Client: The target is DNA-directed RNA polymerase from a Thermoprotei archaeon.

Target sequence: MIHIAERLTPDRVRPGDRYYKDTVTFEVVEVNKTADIRGMSIYIIAYRIIDHRGNRTFTSPVAHLFVTSGEDVKKHIMKVIDDYIKLRDQLLSAIR

Starting antibody Fv: VH: EVQLVESGGGLVQPGGSLRLSCAASGFDLSFFDTVWVRQAPGKGLEWVAFINQYTGDKYYADTMKGRFTISRDNSKNTLYLQMNSLRAEDTAVYYCTRSHFFYGIFDVWGQGTLVTVSS VL: DIQMTQSPSSLSASVGDRVTITCSASSSVIFLYWYQQKPGKSPKPWIYRASNKESGVPSRFSGSGSGTDFTLTISSLQPEDFATYYCQHYIYYFITFGQGTKVEIK

This is the structural model for those sequences.
């Protein structure tokens, strides 16, 4: 059991992993690691957003999240979800 | 409509400084990775600086490192490039652009602002 | 750091010709983009992730390739295709452009 919120390092992320907030799912499609670039390992997390809004489902194109080996991937994933929600809500407000 | 507009270019002496601005309209700059790209007269495109929308981390091409500073004022929806210790080879049209949220392509570009560094 | 080399640097071709532009990377790349730039104008997004056309890009354009070798093909060159085309690699904060290929119509 995690006593203190533990970092999720990018090497632990697997295809099929899902992260949720509100109506939104971040689904991992693929994870690739680059060769080291200037002493950094860059992980490329291919993902899609799935957003169930009432009787509609939006599925985004596959997008990519870049993280380095020392970063907490869960913080990055949650930020992507938060930014998607804010962008979505701005667009819906502009329509109405 | 979504738009980026650069300003602040002009004539400057070698060793001088200049601050470029890039005003965004029709979208919130804070949701996008944003980038400065330059093009010397008759030459190709060259990356200058990058700011990560998620972390706010800033990155520079090696030749600009230590001389240029990218920054963003979210309350003004504006991206900046502070250029110090300017050299003749910094003469170029400077563009700002953003990375598409899903596709990563630079999908919105400003018209560019010309910086001339001349003795 | 990844270098992007385009070939040819320039070409002249007639309306209706098939034109092929190549982009070679010094090491394998995952993300490869193409931009069109006309004289005096800002670059336009053209092809994303090697083979996907941006909205409004004519059907005569196609992109292909993976790893280190990529191509942009114009199946039947039109007068409005006179431009310089750039390939570009983008990953996190490493951004590299090819030197460009100028297409002139004779």
């Amino acid at each position: 059991m995690i006593h203190i919120a533990e970092r999720l390092t990018p090497d632990r992320v697997r295809p099929g992993d899902r992260y949720y907030k509100d109506t939104v799912t971040f689904e991992v499609v693929e994870v690739n690691k680059t060769a080291d670039i200037r002493g950094m390992s860059i992980y490329i997390i291919a993902y899609r957003i799935i957003d169930h809004r009432g009787n509609r489902t939006f599925t985004s194109p596959v997008a990519h999240l870049f993280v380095t080996s020392g970063e907490d991937v869960k913080k990055h994933i949650m930020k992507v979800i938060d930014d998607y929600i804010k962008l979505r809500d701005q667009l819906l407000s502009a329509i109405r | 409509e979504v738009q980026l507009v650069e300003s602040g270019g002009g004539l400057v002496q070698p060793g001088g400084s200049l601050r470029l601005s890039c005003a965004a309209s029709g979208f919130d700059l804070s949701f996008f990775d944003t980038v400065w790209v330059r093009q010397a007269p008759g030459k190709g495109l060259e990356w200058v600086a990058f700011i990560n929308q998620y972390t706010g981390d800033k990155y520079y091409a090696d030749t600009m490192k230590g001389r240029f500073t990218i920054s963003r004022d979210n309350s003004k929806n504006t991206l900046y490039l502070q250029m110090n210790s300017l050299r003749a080879e910094d003469t170029a049209v400077y563009y700002c652009t953003r990375s598409h949220f899903f596709y990563g392509i630079f999908d919105v570009w400003g018209q560019g602002t010309l910086v001339t560094v001349s003795s | 750091d990844i270098q992007m080399t385009q070939s040819p640097s320039s070409l002249s071709a007639s309306v209706g010709d098939r034109v092929t532009i190549t982009c070679s990377a010094s090491s394998s790349v995952i993300f490869l983009y193409w931009y069109q730039q006309k004289p005096g104008k800002s670059p336009k997004p053209w092809i994303y992730r090697a083979s996907n056309k941006e909205s409004g890009v004519p059907s005569r354009f196609s992109g292909s390739g993976s790893g280190t070798d990529f191509t942009l093909t114009i199946s039947s060159l039109q007068p409005e295709d006179f431009a310089t085309y750039y390939c570009q690699h983008y990953i996190y904060y490493f951004i590299t452009f090819g030197q460009g290929t100028k297409v002139e119509i004779k």

Consultant: All the structures and binding outcomes here are computed predictions, not measurements.

Client: Numbering sequentially along each chain, is heavy-chain F31V with light-chain Y90L, Y92S and Y93F likely to make the binder stickier?

Consultant: No, likely far less sticky. Heavy-chain F31 rests against the target's helical K86, L87 and Q90, while light-chain Y90 and Y92 meet target F66 on a strand. Light-chain Y93 has no stable partner. Shrinking three contacting rings may cost too much nonpolar surface, but the variant cannot be placed reliably, so its contacts are unknown.

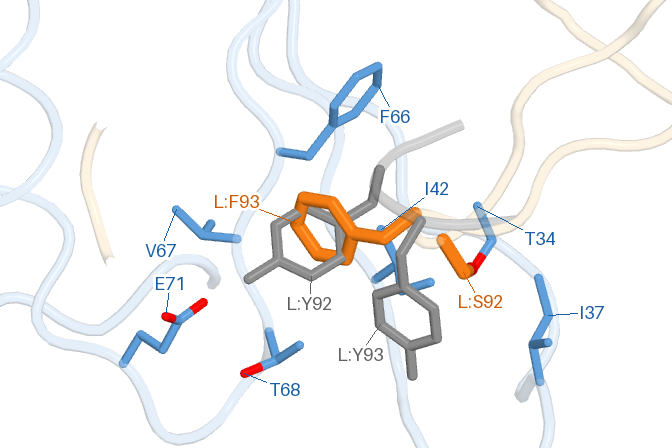
Light-chain Y92S and Y93F are overlaid on the earlier pose near target I42, F66 and T68, with old side chains gray, new ones orange and target residues blue. Only one of the repeated predictions is pictured each time, with dashes for its possible hydrogen bonds; the text goes by what most predictions agree on, which may be fewer bonds.

Client: Do heavy-chain D28N and F101W impair binding?

Consultant: Yes, predicted binding is severely impaired. D28 only grazes target Q90, whereas F101 sits against D83, Y84 and L87 on the target helix. Tryptophan may be too bulky there, though no trustworthy complex emerges to show it.

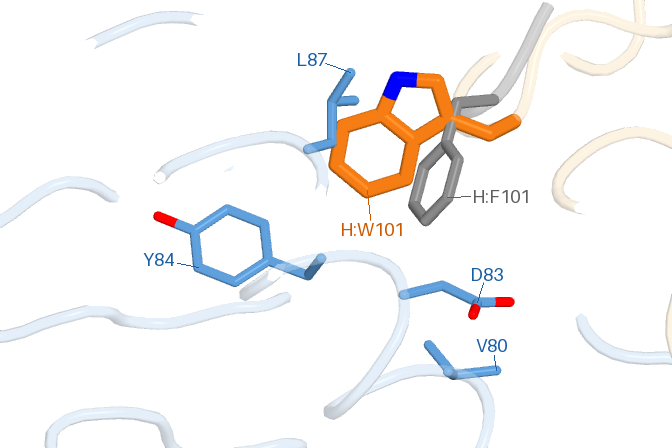
Heavy-chain F101W is shown beside target V80, D83, Y84 and L87.

Client: Are light-chain Y93W and F94K expected to enhance or reduce affinity?

Consultant: They are expected to reduce it sharply. F94 lies against target loop residues R38 and M40. Lysine removes that ring and could put a positive charge beside the arginine. That is an inference, since the variant's position is uncertain and light-chain 93 also grows.

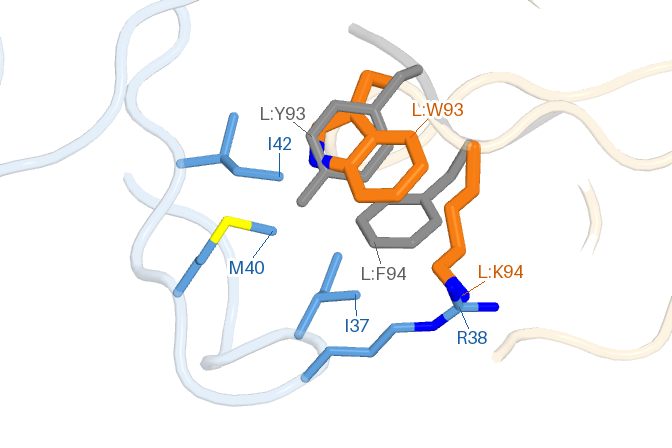
Light-chain Y93W and F94K are overlaid on the earlier pose near target I37, R38, M40 and I42.

Client: Are heavy-chain Y54H and Y103D likely to make it stickier?

Consultant: No, likely less sticky. Y54 hydrogen-bonds to the target backbone at K75 and H76; histidine bonds to target K79 and D83 instead. Aspartate loses Y103's contact with target P61, although heavy-chain F102 gains target F58. Aromatic rings stack well on proline, so that loss may outweigh the gains.

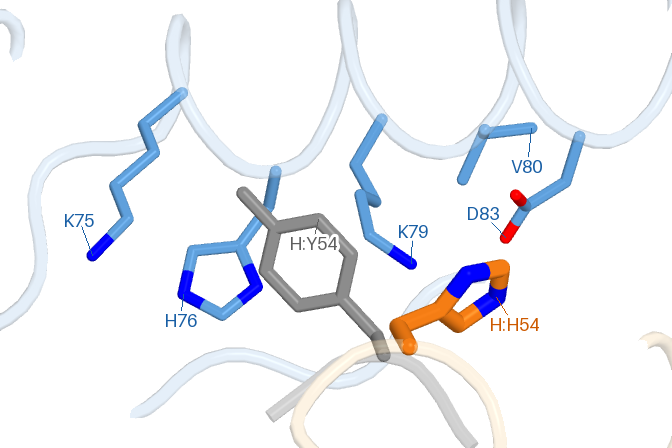
Heavy-chain Y54H is shown with target K75, H76, K79 and D83.

Client: Do heavy-chain F102M and Y103I, with light-chain R49V and F94W, impair binding?

Consultant: Yes, modelled binding is badly impaired. Heavy-chain F102 and Y103 together cover target S60, P61, A63 and Y84. Light-chain R49 hydrogen-bonds to the backbone of target V62, which a valine side chain cannot do, and light-chain 94 becomes bulkier beside the target loop. With no dependable new structure, blame cannot be divided.

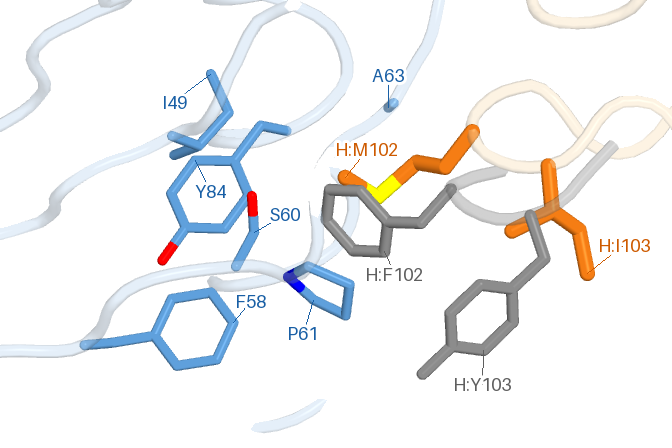
Heavy-chain F102M and Y103I are shown near target S60, P61, A63 and Y84.

Client: Should heavy-chain F101N with light-chain I30V enhance or reduce affinity?

Consultant: The expectation is a large reduction. Light-chain I30 merely brushes target I44, so suspicion falls on heavy-chain 101, where small, polar asparagine would poorly replace a ring against target Y84 and L87. The new contacts are unresolved.

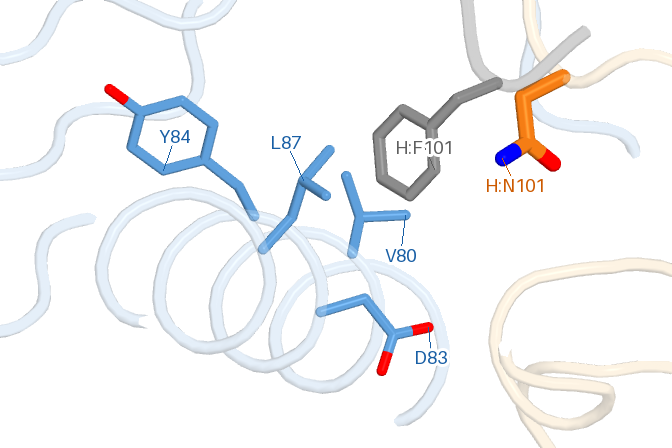
Heavy-chain F101N is shown beside target D83, Y84 and L87.

Client: Is heavy-chain D28S with light-chain Y93N likely to make it stickier?

Consultant: No, likely much less sticky. Heavy-chain D28 hardly reaches target Q90 and light-chain Y93 holds no lasting contact, yet the variant has no convincing placement. The contacts do not explain this result.

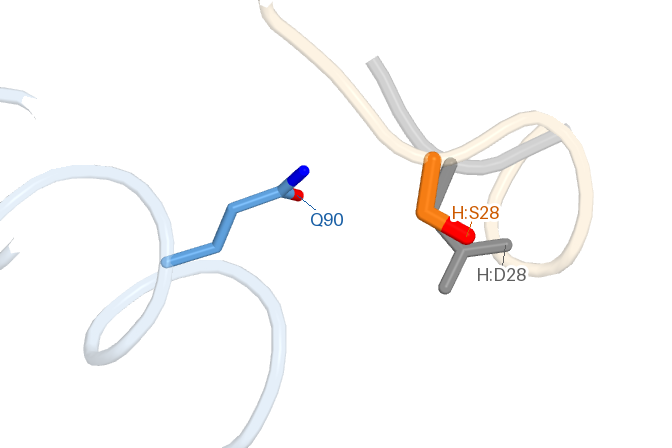
Heavy-chain D28S is shown near target Q90.

Client: Do heavy-chain Y54H and F102G impair binding?

Consultant: Yes, predicted binding is greatly impaired. F102 bridges target S60, P61 and A63 to the helical Y84, and glycine would leave that space empty. The swap at 54 also removes tyrosine's bonds to the target backbone. Either could contribute, and the modelled complex is too uncertain to say more.

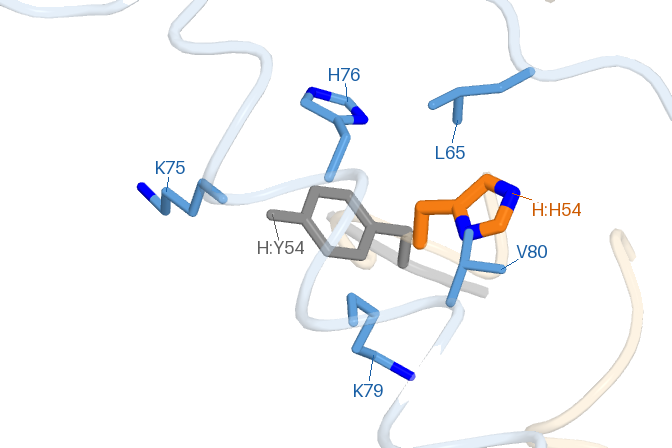
Heavy-chain Y54H is shown among target L65, H76, K79 and V80.

Client: Is heavy-chain Y54F with light-chain I91L expected to enhance or reduce affinity?

Consultant: It is expected to enhance it, making this the best design so far. Heavy-chain 54 gives up its bonds to the target backbone, keeps H76 and K79, and gains L65 and V80. Without the hydroxyl, the ring may settle better against those nonpolar side chains. Light-chain L91 retains target I42, I44 and F66, and could also help through its different shape. Both swaps carry forward.

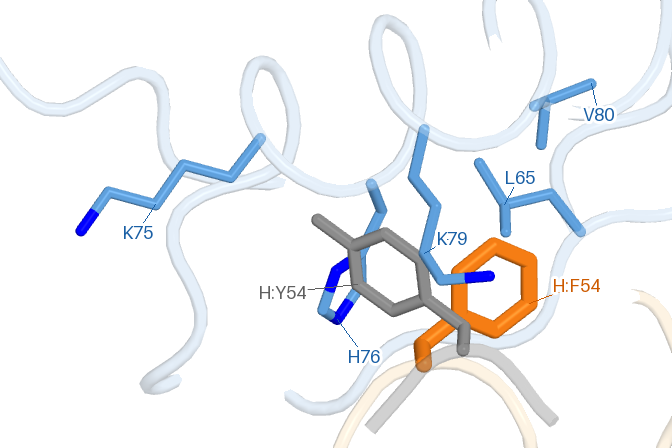
Heavy-chain Y54F is shown among target L65, H76, K79 and V80.

Client: On that design, are heavy-chain F31I and light-chain Y92F likely to make it stickier?

Consultant: Yes, likely stickier, and both are kept. Heavy-chain I31 retains target D83, K86 and L87 but leaves Q90, while heavy-chain D28 gains a salt bridge to target K86. Light-chain 92 touches target M40, I42, F66 and T68 both before and after, and that mostly hydrophobic patch may prefer phenylalanine. Neither swap is tested alone.

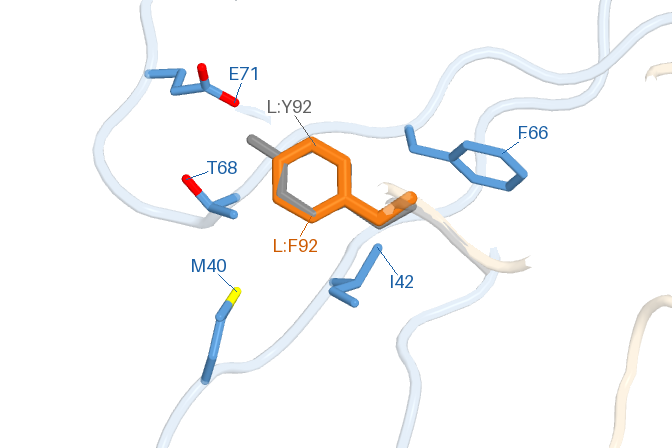
Light-chain Y92F is shown with target M40, I42, F66 and T68.

Client: Does heavy-chain F101Y with light-chain F31S, F92L and Y93I impair binding?

Consultant: Yes, computed binding is heavily impaired. Light-chain S31 loses target I44 and F66 and scarcely reaches H64. Light-chain L92 loses target M40 and T68, while I93 still meets that methionine. Heavy-chain Y101 adds hydrogen bonds to the target backbone at V80 and Y84, but heavy-chain Q53 loses its bond to target D83. The gains apparently cannot repay the lost aromatic cover over the strands.

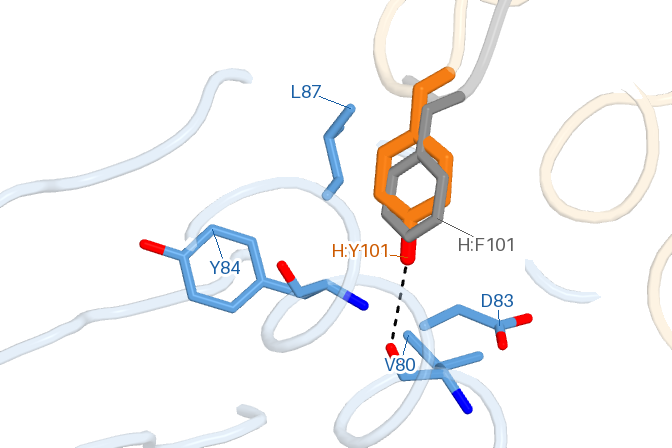
Heavy-chain F101Y is shown beside target V80, D83, Y84 and L87.

Client: Should heavy-chain F32Y with light-chain Y93F enhance or reduce affinity?

Consultant: It is expected to reduce it greatly. Heavy-chain F32 only skims target L87, and light-chain Y93 by now touches target M40. Just one hydroxyl is added and another removed, yet no reliable binding arrangement emerges. These modest contacts do not account for the drop.

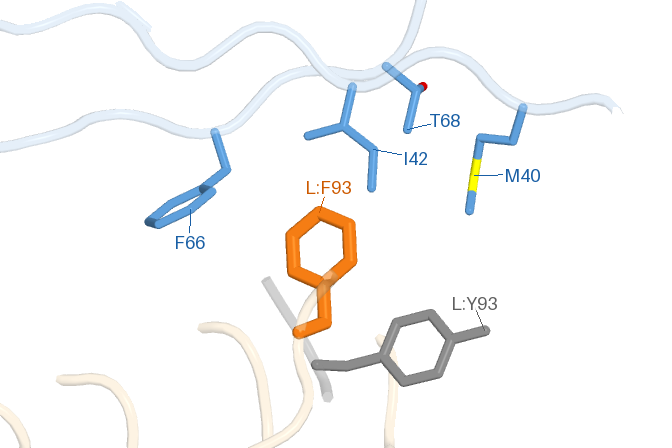
Light-chain Y93F is shown near target M40, I42, F66 and T68.

Client: Are heavy-chain N52S, Q53R, K58T and I105Y likely to make it stickier?

Consultant: Yes, likely stickier, so all four join the best design so far. Q53's hydrogen bond to target D83 becomes a salt bridge with arginine, and the backbone bond to target K79 survives despite the neighboring positive charges. Heavy-chain S30 also gains a backbone bond to that lysine. Light-chain L91 picks up target T34, while light-chain F92 leaves target T68. The salt bridge is a plausible cause, but the other three swaps, though lacking steady contacts, could influence loop shape.

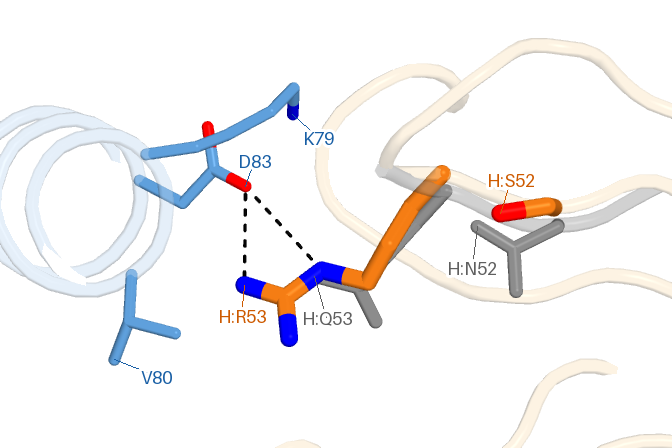
Heavy-chain Q53R and N52S are shown near target K79, V80 and D83.

Client: Do heavy-chain R53K and light-chain L91I impair binding?

Consultant: No, predicted binding stays about the same. Lysine preserves the salt bridge to target D83, and isoleucine keeps target T34, I42, I44 and F66. Both sites seem to tolerate similar chemistry. With no clear gain, neither swap is kept.

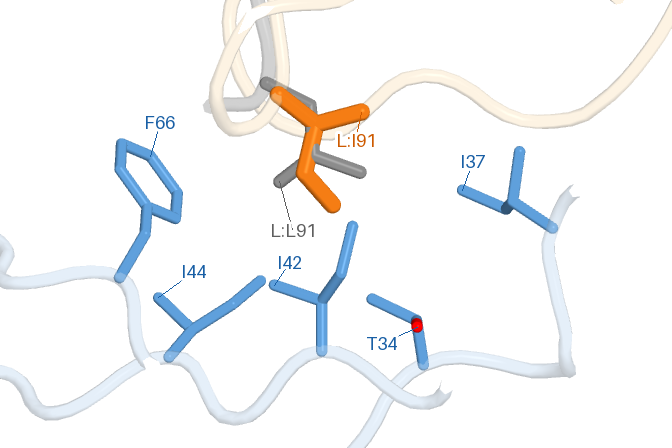
Light-chain L91I is shown among target T34, I42, I44 and F66.

Client: Are heavy-chain Y103S and light-chain F31R expected to enhance or reduce affinity?

Consultant: They are expected to reduce it steeply. Heavy-chain Y103 covers target P61, and light-chain F31 covers target I44, H64 and F66. Serine is probably too short, and arginine would bring charge onto a largely nonpolar surface. The variant yields no credible structure for checking either idea.

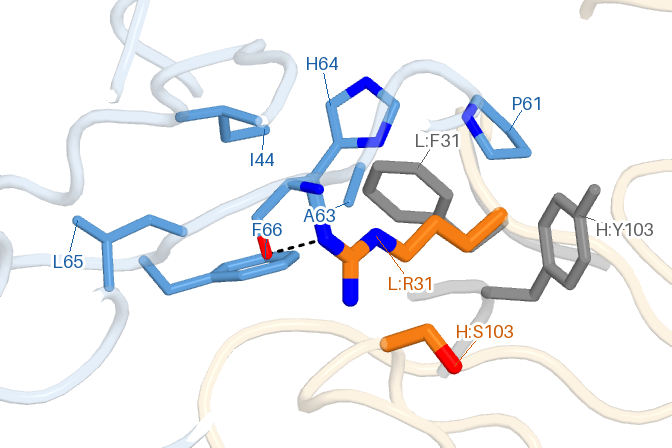
Light-chain F31R and heavy-chain Y103S are shown with target I44, P61, H64 and F66.

Client: Are heavy-chain D28Y, F32Y and F102S, with light-chain F94L, likely to make it stickier?

Consultant: No, likely far less sticky. Heavy-chain 28 loses the charge that pairs with target K86, and heavy-chain 102 loses the ring spanning target F58, P61 and Y84. Light-chain 94 shrinks beside target I37, R38 and I42, while heavy-chain F32 is marginal to begin with. Several anchors probably weaken together, though the new geometry is undetermined.

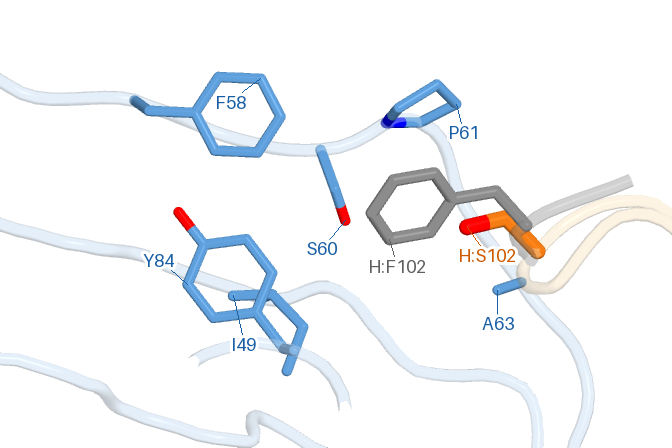
Heavy-chain F102S is overlaid on the earlier pose near target F58, P61, A63 and Y84.

Client: Do heavy-chain I31T and R53H, with light-chain R49K and Y93V, impair binding?

Consultant: Yes, predicted binding is impaired. Heavy-chain T31 loses target L87, and heavy-chain H53 offers target D83 a hydrogen bond in place of a salt bridge. Light-chain K49 keeps the backbone bond to target V62 but loses the bond to H64, and light-chain V93 leaves target M40. Heavy-chain F54 also slips off target L65 and V80. These small losses probably add up, despite a few new contacts.

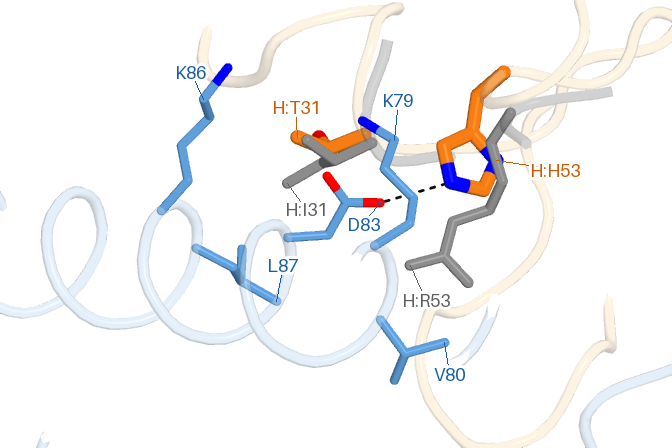
Heavy-chain I31T and R53H are shown along target K79, D83, K86 and L87.

Client: Should heavy-chain F54Y with light-chain F31L, L91Y and F94W enhance or reduce affinity?

Consultant: This step is expected to reduce it. Heavy-chain Y54 loses target H76, and light-chain L31 loses target I44. Light-chain Y91 reaches target I37 and bonds to the backbone of A35, but abandons T34, I44 and F66. Light-chain W94 no longer holds the target at all. The larger rings at light-chain 91 and 94 may fit this surface poorly.

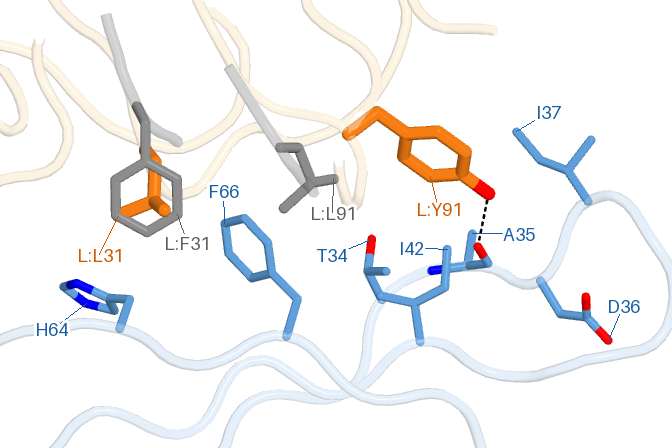
Light-chain L91Y and F31L are shown with target A35, I37, I42, H64 and F66.

Client: Which design is best overall?

Consultant: The one from step 13, predicted to bind far better than the start, with a confidently modelled interface. It carries heavy-chain F31I, N52S, Q53R, Y54F, K58T and I105Y, plus light-chain I91L and Y92F.

Its sequence: VH: EVQLVESGGGLVQPGGSLRLSCAASGFDLSIFDTVWVRQAPGKGLEWVAFISRFTGDTYYADTMKGRFTISRDNSKNTLYLQMNSLRAEDTAVYYCTRSHFFYGYFDVWGQGTLVTVSS VL: DIQMTQSPSSLSASVGDRVTITCSASSSVIFLYWYQQKPGKSPKPWIYRASNKESGVPSRFSGSGSGTDFTLTISSLQPEDFATYYCQHYLFYFITFGQGTKVEIK

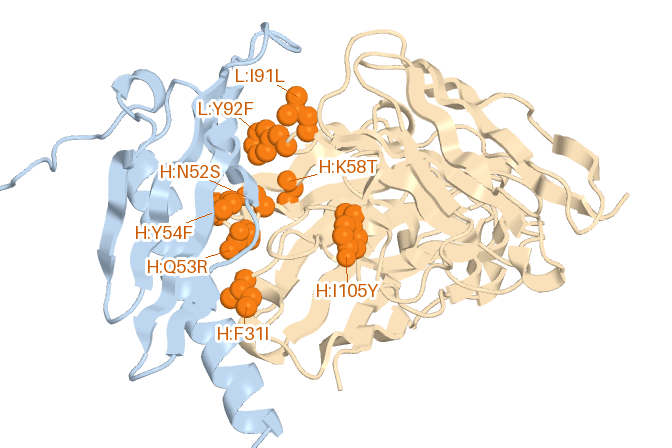
The whole final complex is shown with the target pale blue, the binder pale orange and side chains that differ from the start as orange spheres.

Client: What does this target want from a binder?

Consultant: The predictions favor broad hydrophobic cover edged with salt bridges. Along the target helix, that means phenylalanine at heavy-chain 54 and 101 and a nonpolar side chain such as isoleucine at heavy-chain 31. Heavy-chain F102 and Y103 supply rings around target P61. Across the target's strands and adjoining loop, they favor phenylalanine at light-chain 31, 92 and 94, leucine or isoleucine at 91, and tyrosine at 93.

The favored polar pairs are arginine or lysine at heavy-chain 53 with target D83, heavy-chain D28 with target K86, and light-chain R49 with target V62 and H64. Heavy-chain D62 and light-chain D1 pair with target R38, though neither is varied.

The predictions argue against replacing the central rings with small polar or charged residues, putting tryptophan at heavy-chain 101 or light-chain 94, or trading nonpolar contact for extra hydrogen bonds. Because every step combines swaps, each single-position preference remains an inference.